# Tuning a nanobody against bacterial single-stranded DNA-binding protein

The starting design is a nanobody resting on the strands of bacterial single-stranded DNA-binding protein.

Starting design: EVQLVESGGGLVQPGGSLRLSCAASGFTSDFDIESWVRQAPGKGLEWVATIIEFIGSIDYVDSVKGRFTISRDNAKKSLYLQMNSLRAEDTAVYYCAKSDPYFDDSESRGQGTLVTVSS

Target: MAFSLNKIMLIGNLGQDAETRFTTNNVSVTNFSVATTHSYKGKDGNWVNETTWHNCVSFNLSDYFKDALKKGKKFYVEGRLTKRDYTDKEGIKRYSTDVFVEKLIPLESSGGADSNYSQENSDSASNPVADDDDLPF

Its CDR1 loop meets target R80 and R84, CDR2 covers target F59, and CDR3 stretches from target R21 to Y86. Every structure and change in binding here is predicted, not measured.

Numbering is sequential along each chain, and residues are the binder's unless marked as the target's. Each candidate is made from, and compared with, the parent: the best design so far.

## Candidate 1

Q: F27 touches target R84, F31 target T82 and F100, and D59 grazes target N25. Do F to R at position 27, F to D at 31 and D to T at 59 raise, lower or preserve predicted binding?

A: They lower it, leaving no reliable pose. Losing aromatic packing may be responsible.

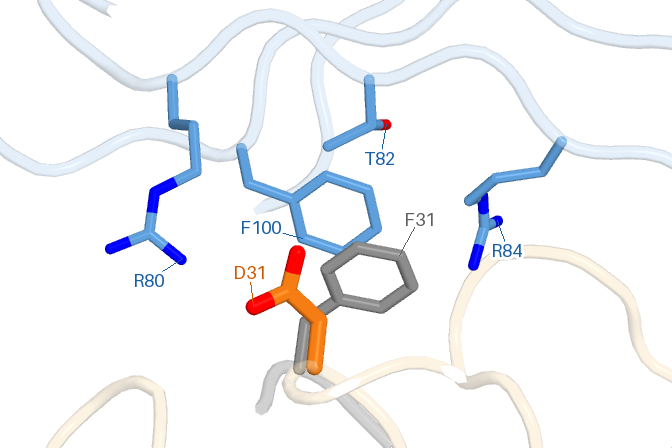
F to D at 31, overlaid on the parent's pose, with the old side chain gray, the new orange, and target T82 and F100 blue. Each close-up shows one of several predicted models, with close polar atoms joined by dashes; some don't hold up in repeat predictions, and the text doesn't count them.

## Candidate 2

Q: T50 touches target N25, and D105 hydrogen-bonds to target Y86. Do T to N at position 50 and D to I at 105 weaken or strengthen the modelled grip?

A: They weaken it, and placement becomes uncertain. Isoleucine cannot keep that hydrogen bond, though either mutation could matter.

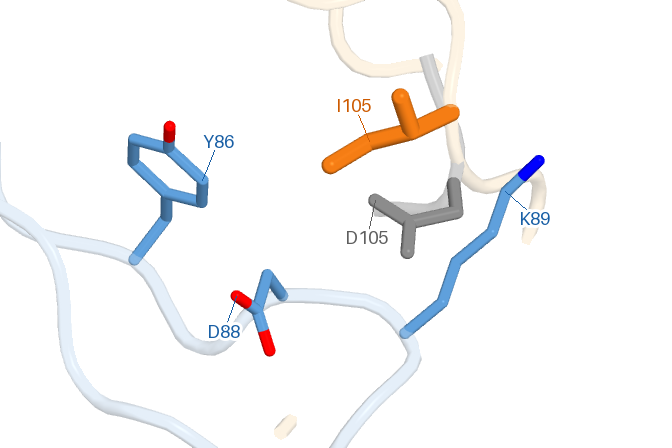
D to I at 105, with target Y86, D88 and K89.

## Candidate 3

Q: S106 rests against target Y86. With S to T at position 106, would predicted binding suffer?

A: No, it would hold steady. Threonine keeps the contact, its extra methyl apparently adding little. The parent stays.

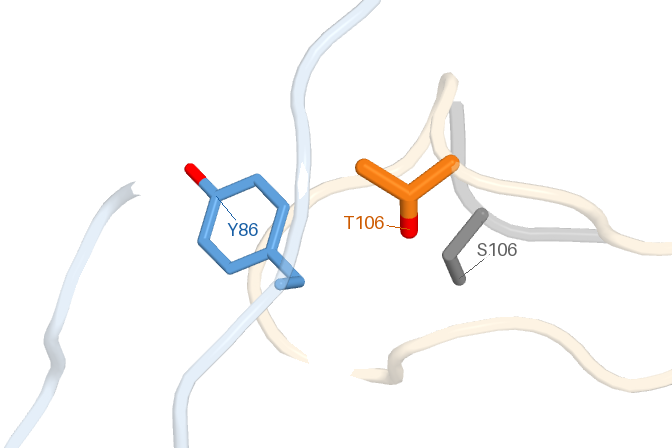
S to T at 106, with target Y86.

## Candidate 4

Q: F31 touches target T82 and F100; Y102 meets target N55, V57, S96 and D98. Do F to Y at position 31 and Y to F at 102 strengthen predicted binding?

A: No, it stays about the same, and the parent remains. Y31 adds target R84, while F102 meets target V57, D98 and F100. Keeping both rings probably preserves comparable packing.

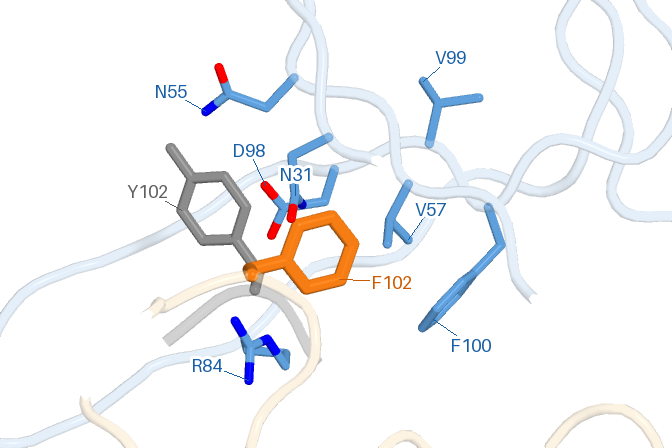
Y to F at 102, with target V57, D98 and F100.

## Candidate 5

Q: D100 forms a salt bridge with target R84 and a backbone hydrogen bond to target R21. Gain, loss or no change from D to E at position 100?

A: A predicted loss, without a dependable pose. The charge is unchanged, so glutamate's extra length likely fits poorly.

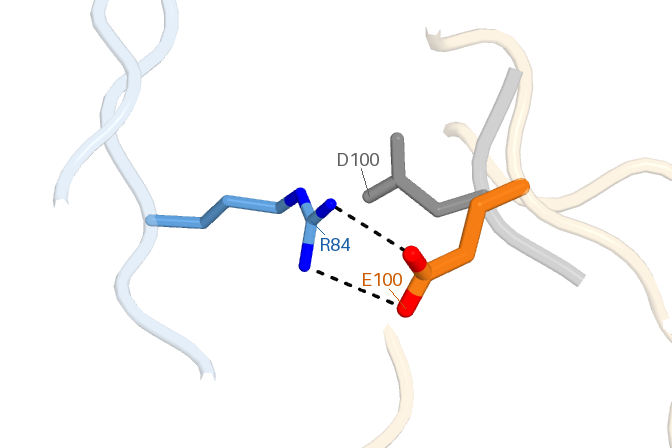
D to E at 100, with target R84.

## Candidate 6

Q: F31 lies against target T82 and F100. Does F to S at position 31 raise, lower or preserve computed binding?

A: It lowers it, and no clear pose emerges. Small, polar serine presumably cannot replace the hydrophobic contact.

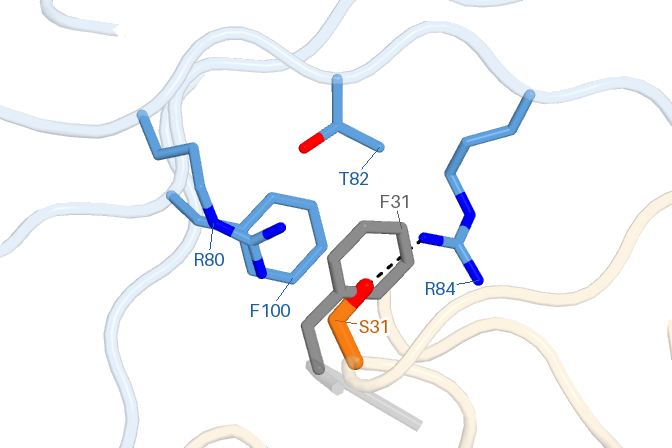
F to S at 31, with target T82 and F100.

## Candidate 7

Q: Y102 touches target N55, V57, S96 and D98; F103 meets target Y86, R94 and S96. Do Y to F at position 102 and F to R at 103 weaken or strengthen the predicted grip?

A: They strengthen it, and both carry forward. F102 nestles against target C56, V57 and D98 through F100. R103 keeps target Y86 and hydrogen-bonds to target S96, despite nearing the positive target R84. Arginine's mix of packing and polar bonding may help, but neither mutation is isolated.

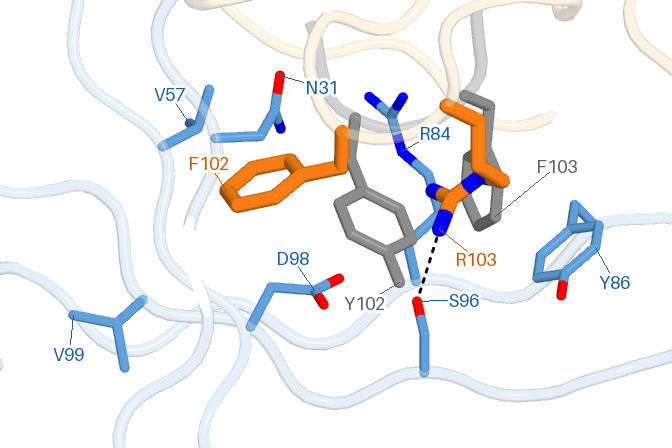
Y to F at 102 and F to R at 103, with target V57, Y86 and S96.

## Candidate 8

Q: S57 only brushes target N25 and V27. With S to T at position 57, would modelled binding suffer?

A: Yes, it would. T57 settles against target V27, a contact that does not explain the decline.

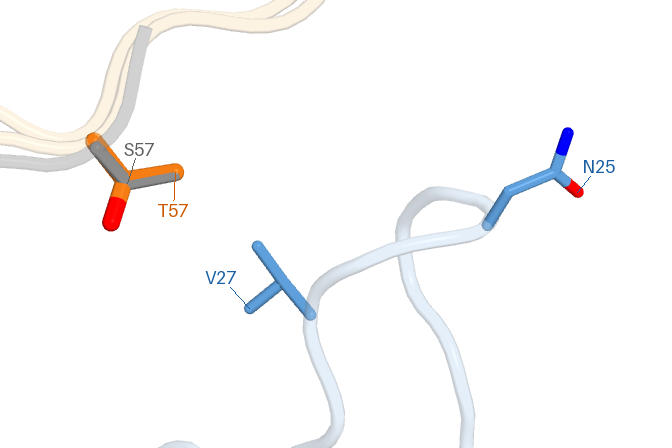
S to T at 57, with target N25 and V27.

## Candidate 9

Q: T28 has no lasting contact, F31 touches target T82, R84 and F100, and P101 meets target F59 while its backbone hydrogen-bonds to target R21 and N31. Do T to Q at position 28, F to N at 31 and P to M at 101 strengthen predicted binding?

A: No, it gets far weaker, with no trustworthy pose. Losing both hydrophobic packing at 31 and proline's rigidity is a plausible cause.

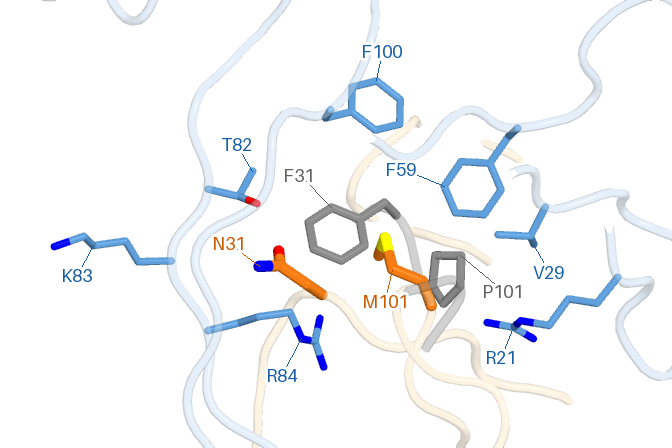
P to M at 101 and F to N at 31, with target R21, F59 and F100.

## Candidate 10

Q: R103 touches target Y86 and hydrogen-bonds to target S96. Gain, loss or no change from R to S at position 103?

A: A computed loss. Serine makes only a backbone hydrogen bond to target R21, and D30 and D32 lose salt bridges to target R80 and R84. It seems too short to replace arginine.

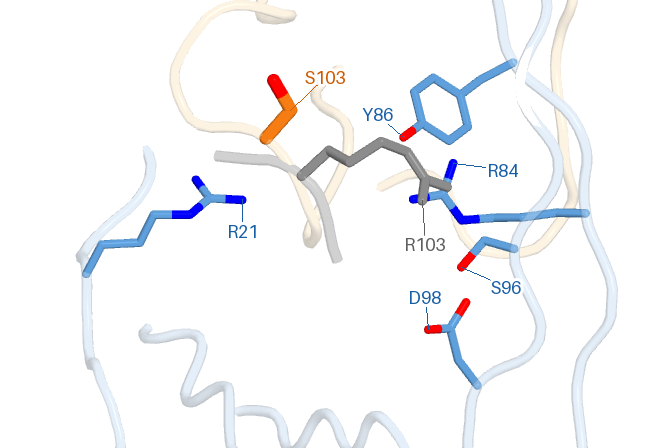
R to S at 103, with target R21, Y86 and S96.

## Candidate 11

Q: S29 skims target R84. Does S to D at position 29 raise, lower or preserve predicted binding?

A: It raises it, giving a new parent. D29 forms a salt bridge with target R84, and E1 gains backbone hydrogen bonding to target D85. Negative charge likely suits this arginine-bearing patch.

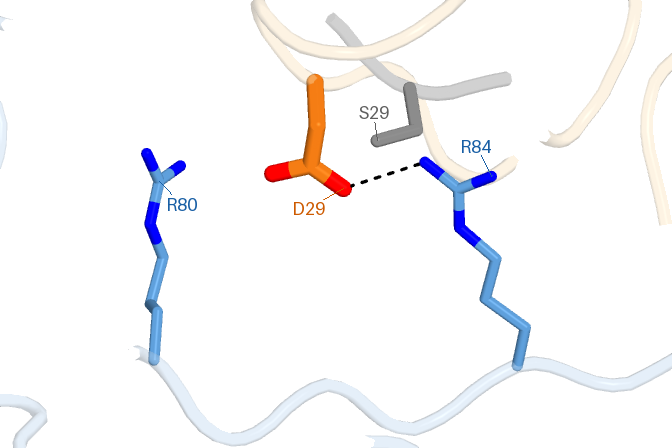
S to D at 29, with target R80 and R84.

## Candidate 12

Q: D100 pairs with target R84; F102 touches target V57 and D98 through F100. Do D to L at position 100 and F to L at 102 weaken or strengthen the modelled grip?

A: They weaken it greatly. L100 touches target R84 without a salt bridge, and L102 shifts to target Y86. Lost charge pairing and lost ring packing may both contribute.

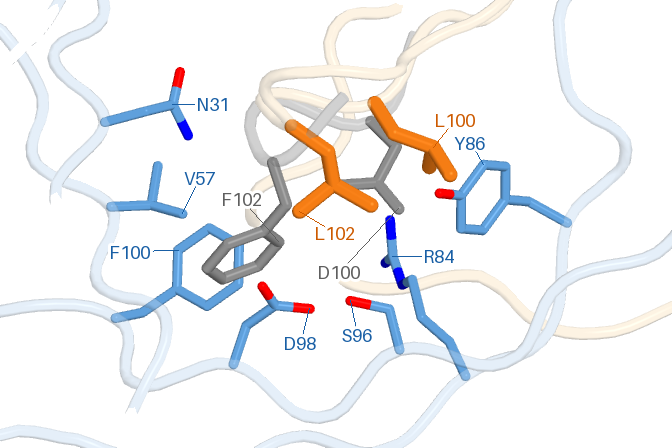
F to L at 102 and D to L at 100, with target V57, R84 and Y86.

## Candidate 13

Q: F27 touches target R84, F31 target F59, R80, T82, R84 and F100, and F54 target F100. With F to I at position 27 and F to M at both 31 and 54, would predicted binding suffer?

A: Yes, it would. I27 merely grazes target D85, M31 keeps only target T82 and F100, and M54 adds target R80. E1 also releases target D85, so this edge of the interface may loosen.

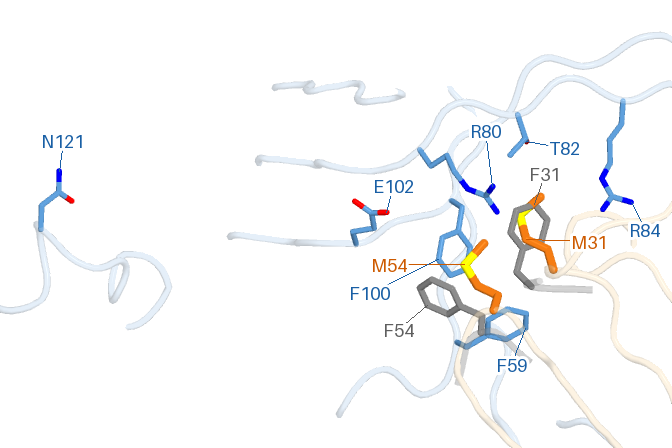
F to M at 31 and 54, with target R80, T82 and F100.

## Candidate 14

Q: S57 hydrogen-bonds to target N25, which D59 also touches; D104 forms a salt bridge with target R21. Do S to Y at position 57, D to Y at 59 and D to N at 104 strengthen computed binding?

A: No, it gets weaker. Both tyrosines meet target N25, and N104 hydrogen-bonds to target R21, perhaps too little to repay the lost salt bridge.

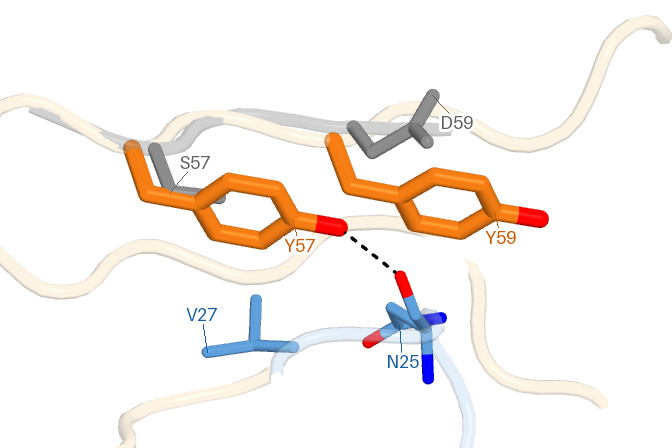
S to Y at 57 and D to Y at 59, with target N25 and V27.

## Candidate 15

Q: F31 touches target F59, R80, T82, R84 and F100; F54 meets target F100; F102 meets target V57 and D98 through F100. Gain, loss or no change from F to I at position 31, F to A at 54 and F to Y at 102?

A: A predicted gain, and all three are kept. I31 and A54 still touch target F100. Y102 hydrogen-bonds to target T82 and the backbone of target V99 and F100, which the starting tyrosine does not. Smaller side chains may let it seat differently, though no mutation earns sole credit.

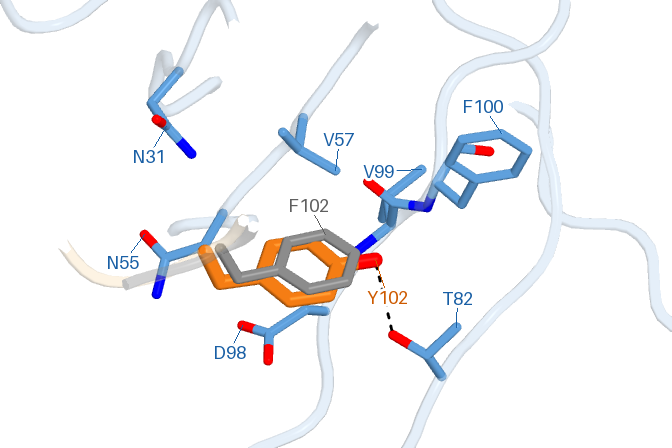
F to Y at 102, with target T82, V99 and F100.

## What the predictions favor

Candidate 15 is the best overall, with far better predicted binding than the start. It differs by D29, I31, A54 and R103.

Final design: EVQLVESGGGLVQPGGSLRLSCAASGFTDDIDIESWVRQAPGKGLEWVATIIEAIGSIDYVDSVKGRFTISRDNAKKSLYLQMNSLRAEDTAVYYCAKSDPYRDDSESRGQGTLVTVSS

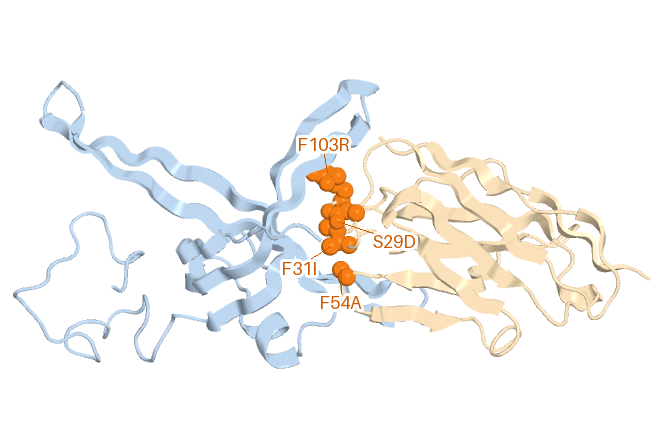
The final complex, target pale blue and binder pale orange, with side chains that differ from the start as orange spheres.

The predictions favor acids facing the target's arginines: D29 and D30 at target R80, D32 and D100 at target R84, and D104 at target R21. R103 supplies the reverse pairing, with target D98.

They also favor hydrophobic cover, from I33, I52, I55 and P101 on target F59, and from isoleucine or an aromatic at 31 on target T82 and F100. Position 102 appears to want a ring, while 54 can be small in this combination.

As single mutations, serine at 31 or 103, glutamate at 100 and threonine at 57 are best avoided. The largest predicted losses come from combinations that disturb positions 100 to 102.